# Mutating a minibinder against a MerR-type protein

The target is a protein containing a MerR-type helix-turn-helix domain. The binding site lies along its C-terminal helices, where leucines and other nonpolar residues run beside several charged ones.

Target sequence: MRHTATDLSHHLYRIGELARISGISPRTIDYYTGLGLLSPVKRSGGNYRLYNDETLERIRRIEQLKAQKFTLEEIRDQFSALNKVTPSEHVSRKLADLHTHLSQLEREVKELEPVLEQLKPLQAKRLFQAITPQTAAVVEALLLLLNKSNLM

Starting sequence of the 75-residue minibinder: DSEDFRAILRSLARILAFKLRLREKASGGGGSSSLSDRMRELIEKAKDLAKSSGDDSRVAKAEFLREALELLLSL

Co-folded model of the target and the binder:
Amino acid sequence: MRHTATDLSHHLYRIGELARISGISPRTIDYYTGLGLLSPVKRSGGNYRLYNDETLERIRRIEQLKAQKFTLEEIRDQFSALNKVTPSEHVSRKLADLHTHLSQLEREVKELEPVLEQLKPLQAKRLFQAITPQTAAVVEALLLLLNKSNLM
Amino acid sequence: DSEDFRAILRSLARILAFKLRLREKASGGGGSSSLSDRMRELIEKAKDLAKSSGDDSRVAKAEFLREALELLLSL
């Protein structure tokens, strides 16, 4: 298995090459690896870490979530929960989690609908603002899932 | 699967409809604004996508989600 760089089905990258392609430093790749966010494909007997195309996609995902103000710990927790399933099961579980979260928000909305007419304008404004971040988070997560998978 | 996605769209439409009513209440019941009109359009798009028979294009879904996110982030 010494011709990993020529594998047409799976490209393998050393840390320097991965850094160049991904746009982050090798130090950052080491840091993510130490936190458990990235896993090298092979490390047998030598000092070389090898990464694959899935690692590149995971880096892009990490950077997207950081742009959304998630902490690296929060990102790691999400990846830890998902590492135990196949890619197809991963998408299905995440979609179900989003559905559950949105359903909880919907139930709260249903409880508030009967009292909506009793709200003063300032109360309505405050509630409107409070709901917006949760709704945006769900929509953004769905968009990320759609970009990473074929949602039926 | 596509049924889970449609269920999410139905929930999202209900939440957006409630947000629209909150927006109108916060404005003193003064009728339509351009924001309210955009929200109504998104609500109808969500309902339409939720009713579709599972073969909706990925492009239509992505376009809706991008428009919804852009609106929500502008608030």

All structures and binding effects here are computed predictions rather than laboratory measurements. The binder meets the site mainly through its first and third helices. Each candidate mutates the best binder so far, called the reference, and is compared with it.

## Phenylalanine 18 to serine and leucine 75 to phenylalanine

With these mutations, predicted binding is greatly diminished. In the reference, binder Phe18 lies against target Val109, Leu112, Glu113, Leu116 and Leu127, while binder Leu75 meets Phe128 and Thr132. The candidate has no reliable pose. Serine probably leaves a nonpolar patch uncovered, although the bulkier Phe75 may also contribute.

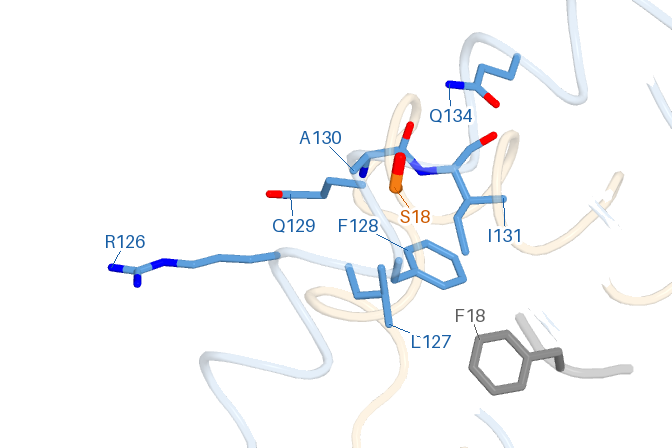
Phenylalanine 18 to serine, overlaid on the earlier pose near target Leu127, Phe128 and Ile131, with the old side chain gray, the new one orange and target residues blue. Dashes in these pictures mark polar contacts in a single prediction; the text goes by what most predictions agree on, which may be fewer bonds.

## Arginine 21 to phenylalanine and leucine 72 to serine

This pair is predicted to make the binder hold the target far less well. Binder Arg21 originally touches target Leu116, and binder Leu72 fits against Thr132, Thr135, Ala136 and Val139. No dependable pose emerges. Losing leucine's nonpolar bulk is a plausible cause, but the two mutations cannot be separated.

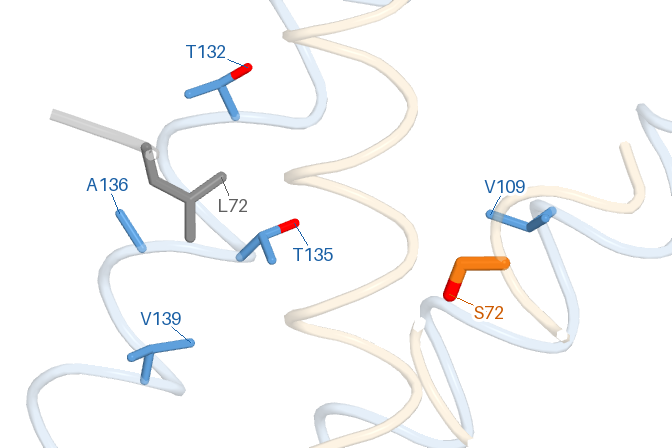
Leucine 72 to serine, overlaid on the earlier pose with target Thr132, Thr135, Ala136 and Val139.

## Leucine 12 to tyrosine and leucine 72 to phenylalanine

Here modelled binding is sharply down against the reference. Binder residue 12 trades target Val139 for Val138, and Phe72 keeps Thr132 and Ala136 but loses Thr135 and Val139. Despite some new contacts elsewhere, the first helix loses packing with target Leu95, His99 and Leu102. The larger rings may shift the helices out of their fit.

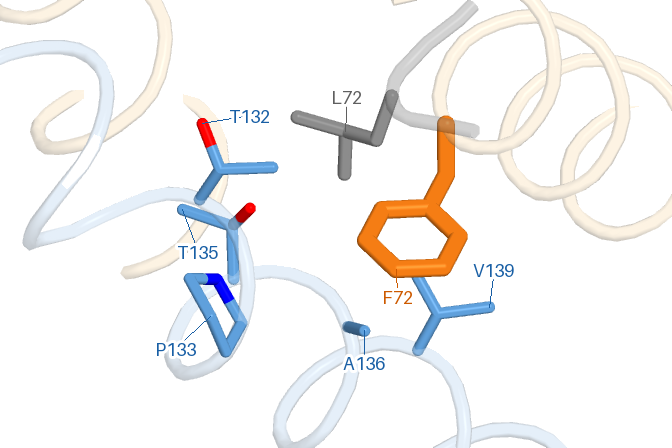
Leucine 72 to phenylalanine, with target Thr132, Thr135, Ala136 and Val139.

## Lysine 19 to methionine

Relative to the reference, predicted binding improves. Binder Lys19 packs against target Phe128, Ile131 and Thr132, hydrogen bonding to Thr132 and the Phe128 backbone. Methionine gives up those bonds, keeps the packing and also reaches Thr135.

Burying a charge means stripping away its water, a cost that hydrogen bonds do not always repay. A flexible, uncharged side chain probably suits these largely nonpolar surroundings better. This candidate becomes the reference.

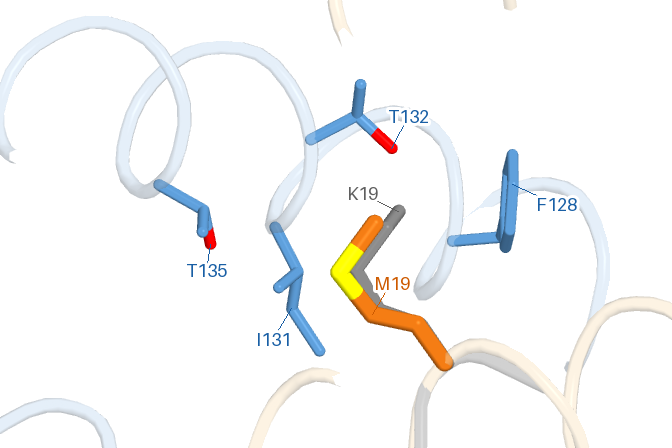
Lysine 19 to methionine, with target Phe128, Ile131, Thr132 and Thr135.

## Leucine 9 to phenylalanine and arginine 14 to tyrosine

Carrying both mutations, the candidate is expected to bind more strongly than the reference. Binder Arg14 forms salt bridges with target Glu106 and Glu113 but sits near the like-charged Lys110. Tyrosine removes that repulsion along with the bridges, packs against Glu106, Val109 and Lys110, and hydrogen bonds to Glu113.

Binder residue 9 has no lasting target contact in either form, so any effect there is likely indirect. Elsewhere, binder Phe5 gains target Leu146, while binder Leu12 and Phe18 lose Val139 and Leu127, respectively. This comparison cannot assign the credit, and both mutations join Met19 in the new reference.

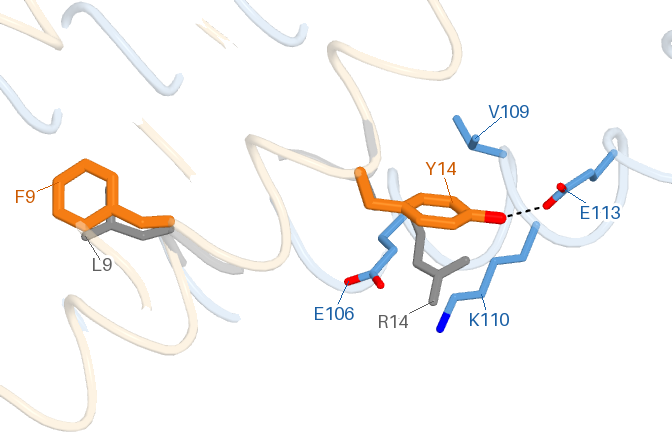
Arginine 14 to tyrosine and leucine 9 to phenylalanine, with target Glu106, Val109, Lys110 and Glu113.

## Arginine 66 to glutamine

The predicted effect on binding is neutral. Both binder side chains rest against target Leu143, suggesting that this contact needs the carbon stem more than the charged tip. The reference keeps arginine.

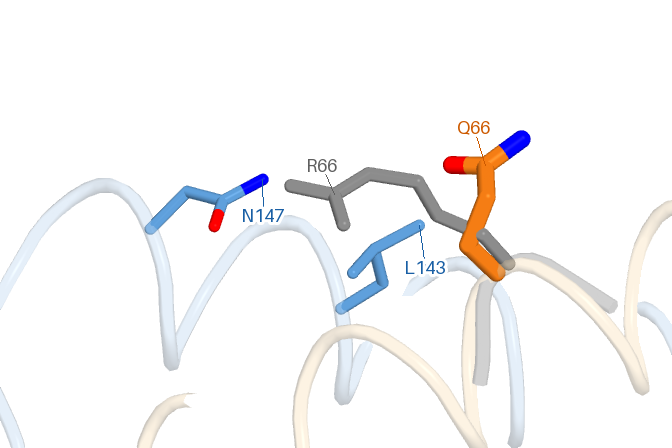
Arginine 66 to glutamine, with target Leu143 and Asn147.

## Leucine 12 to arginine

In this mutant, computed binding is much weakened. Binder Leu12 packs against target Leu102 in the reference, whereas arginine yields no trustworthy pose. A long, charged side chain is probably hard to house among nonpolar neighbors. Together with the tyrosine candidate, this suggests a preference for compact, nonpolar residues here.

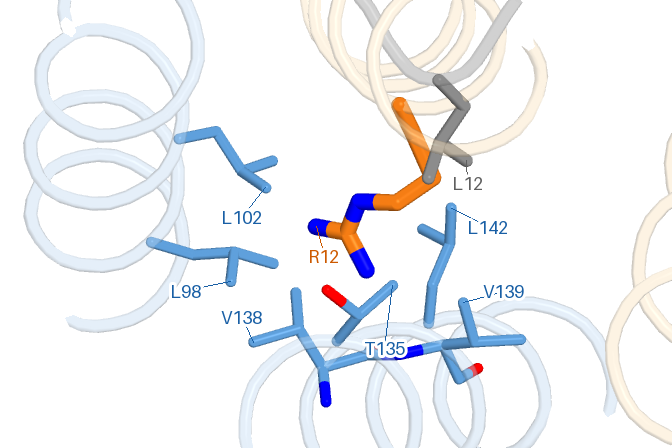
Leucine 12 to arginine, with target Leu98, Leu102, Val138, Val139 and Leu142.

## Leucine 73 to aspartate

The mutated binder is predicted to bind much as before. Either side chain only grazes target Ala136. A position at the rim can presumably leave a charge in water, so even this drastic chemical change costs little. The reference stands.

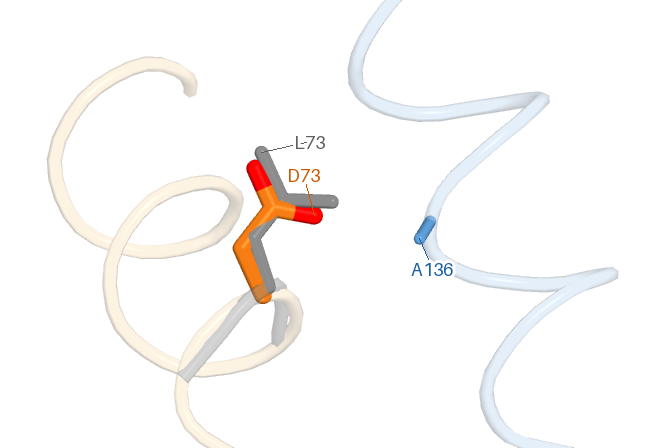
Leucine 73 to aspartate near target Ala136, with the old binder overlaid on the new pose.

## Tyrosine 14 to glutamate

Modelled binding stays level with the reference. Binder Glu14 still touches target Glu106, but loses Val109, Lys110 and the hydrogen bond to Glu113, whose negative charge it now faces. Meanwhile, binder Phe18 regains target Leu127 and binder Arg21 forms a salt bridge with Glu117. These may compensate, or tyrosine's contacts may simply matter little. Tyr14 stays.

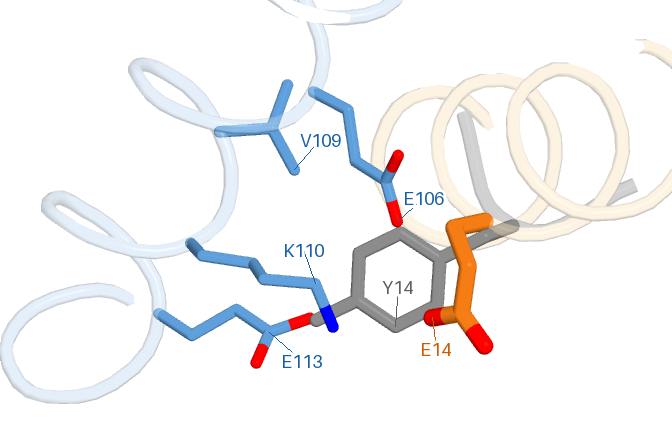
Tyrosine 14 to glutamate, with target Glu106, Val109, Lys110 and Glu113.

## Lysine 25 to tyrosine

Compared with the reference, predicted binding deteriorates severely. Binder Lys25 lies against target Glu117, Leu119 and Ala124, around the loop between two helices. With tyrosine, the complex cannot be placed with confidence. A broad, rigid ring may not fit where a flexible chain does, though no contacts are available to confirm this.

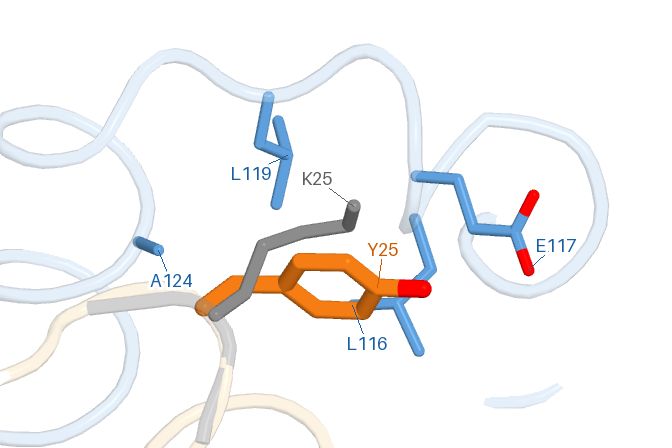
Lysine 25 to tyrosine, with target Leu116, Glu117, Leu119 and Ala124.

## Serine 11 to tyrosine and phenylalanine 18 to tyrosine

With both tyrosines, the candidate is expected to be a far weaker binder. Binder Tyr11 replaces serine's hydrogen bond to target Glu106 with bonds to His99 and Ser103. Binder Tyr18 keeps Val109 and Ile131 but loses Leu112, Glu113 and Leu116, and other first-helix contacts with Leu95 and Leu102 disappear.

Bulk at position 11 may lift the helix, or the hydroxyl at 18 may disfavor its nonpolar setting. Either way, the new hydrogen bonds do not appear to repay the lost packing.

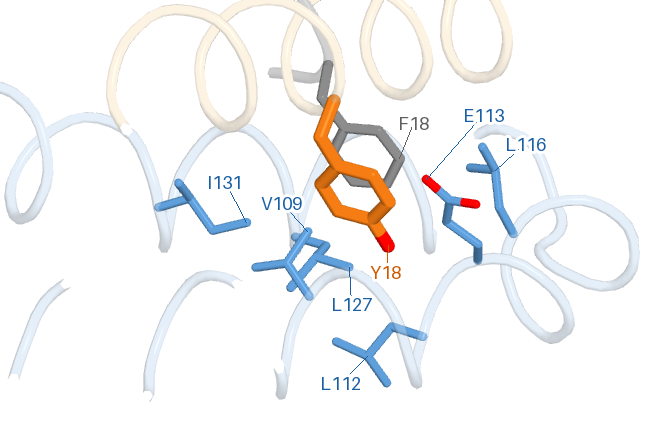
Phenylalanine 18 to tyrosine, with target Val109, Leu112, Glu113, Leu116 and Ile131.

## Leucine 22 to alanine

The computed verdict on binding is neutral. Binder Leu22 contacts target Leu116, Ala124, Leu127 and Phe128, while alanine merely brushes Leu116, Ala124 and Phe128. Binder Phe18 picks up Leu127, which may offset part of the loss. A well-packed residue is thus not necessarily essential. The reference is unchanged.

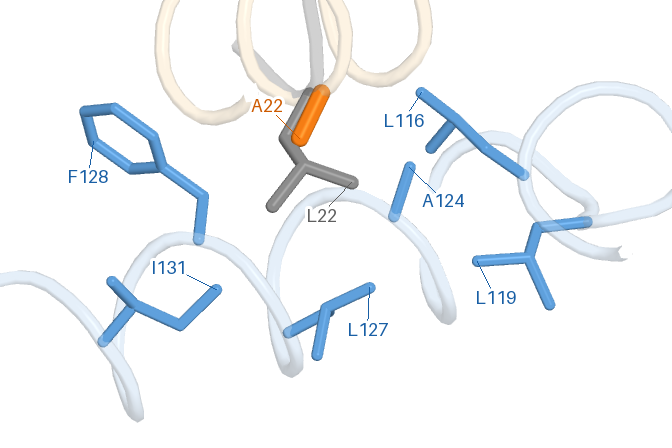
Leucine 22 to alanine, with target Leu116, Ala124, Leu127 and Phe128.

## Aspartate 1 to asparagine

Predicted binding is preserved. Binder Asp1 skims target Leu95, and asparagine lightly touches both Leu95 and Ser92. Charge probably matters little at this loosely engaged chain end. The mutation is not carried forward.

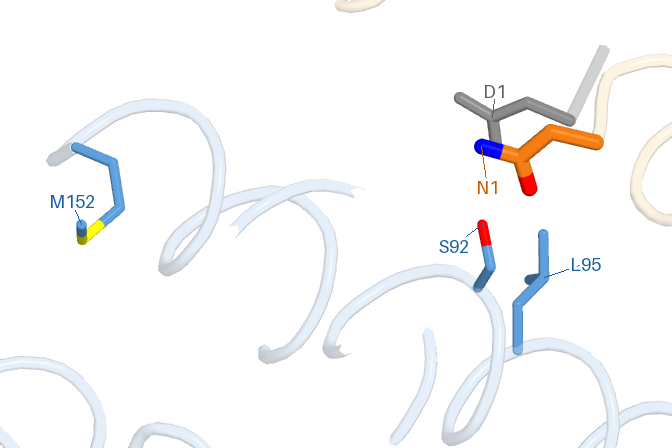
Aspartate 1 to asparagine, with target Ser92, Leu95 and Met152.

## Phenylalanine 18 to methionine and lysine 25 to glutamate

These mutations leave the binder predicted to hold the target about as well. Binder Met18 keeps target Val109, Glu113 and Leu116 but loses Leu112 and Ile131. Binder Glu25 makes only glancing contacts around Glu117 and Leu119.

Methionine seems to supply enough nonpolar bulk at 18. The tolerated charge reversal at 25 suggests that tyrosine's penalty there came from shape rather than lost charge. Neither mutation is kept.

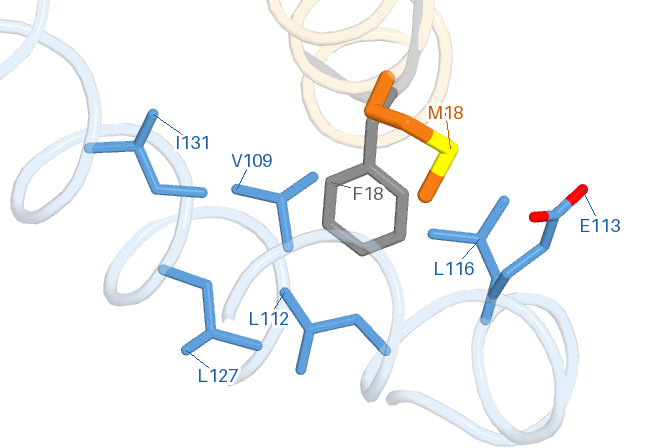
Phenylalanine 18 to methionine, with target Val109, Leu112, Glu113, Leu116 and Ile131.

## Tyrosine 14 to phenylalanine and alanine 68 to proline

Modelled binding falls far below the reference. Binder Phe14 retains tyrosine's packing but cannot hydrogen bond to target Glu113. Binder residue 68 loses its faint touch on Val139, and binder Leu12 loses Leu102.

Since Glu14 also lacks that hydrogen bond and is tolerated, proline is the likelier cause. It cannot donate a backbone hydrogen bond and may distort the third helix.

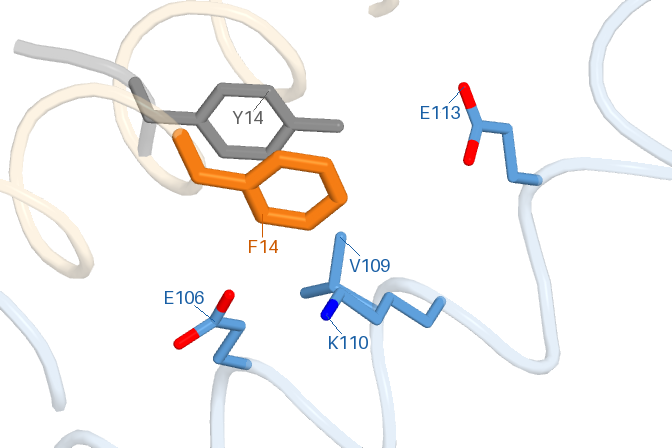
Tyrosine 14 to phenylalanine, with target Glu106, Val109, Lys110 and Glu113.

## Tyrosine 14 to arginine

Against the reference, predicted binding persists essentially unchanged. Binder Arg14 loses target Val109, restores its salt bridge with Glu113 and again sits near Lys110. Binder Arg21 switches its own bridge from Glu113 to Glu117.

This reversal retains Phe9, hinting that the earlier paired gain owes more to position 9 than to tyrosine. Direct contacts do not explain such an effect. The reference keeps Tyr14.

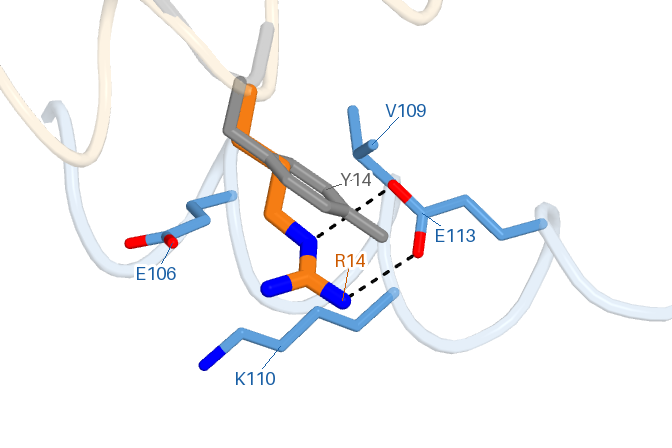
Tyrosine 14 to arginine, with target Glu106, Val109, Lys110 and Glu113.

## Aspartate 1 to methionine and isoleucine 8 to tryptophan

Bearing this pair, the candidate is expected to bind much more weakly. Binder Ile8 nestles among target Leu95, His99, Leu102 and Leu142, whereas Asp1 hardly reaches Leu95. No convincing pose remains. Position 1 has already tolerated a change, so crowding by tryptophan is the more plausible, though unproven, explanation.

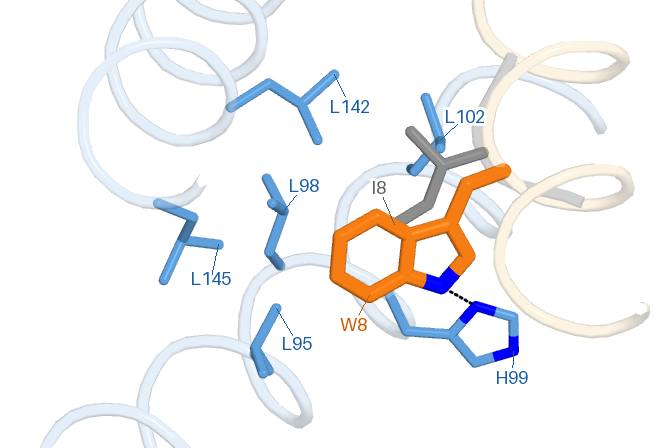
Isoleucine 8 to tryptophan, with target Leu95, His99, Leu102 and Leu142.

## The final design and what the target favors

The best design carries leucine 9 to phenylalanine, arginine 14 to tyrosine and lysine 19 to methionine. It is predicted to bind far better than the starting binder, with a confidently modelled interface.

Final sequence: DSEDFRAIFRSLAYILAFMLRLREKASGGGGSSSLSDRMRELIEKAKDLAKSSGDDSRVAKAEFLREALELLLSL

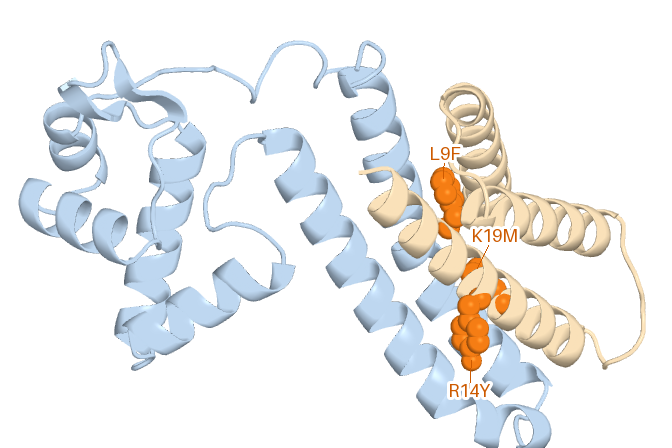
The final complex, with the target pale blue, the binder pale orange and side chains that differ from the start as orange spheres.

The predictions favor closely fitted nonpolar side chains along the target's helices. On the binder, Ile8, Leu12 and Ile15 gather around target Leu102, and Phe18 covers Val109 and Leu116, with methionine an apparent alternative. Leu65, Leu69 and Leu72 from the third helix meet target Val139. The clearest single gain is uncharged Met19 against target Phe128, Ile131 and Thr132. Phe9 is worth keeping, although its role appears indirect.

Binder positions 1, 14, 66 and 73 accept polar or charged alternatives, and 22 accepts alanine, all without predicted gain. The models argue against arginine at 12 and tyrosine at 25. Less certainly, because the mutations come in pairs, they disfavor large rings at 8, 11, 12 and 72, serine at 18 or 72, tyrosine at 18, and proline within the third helix.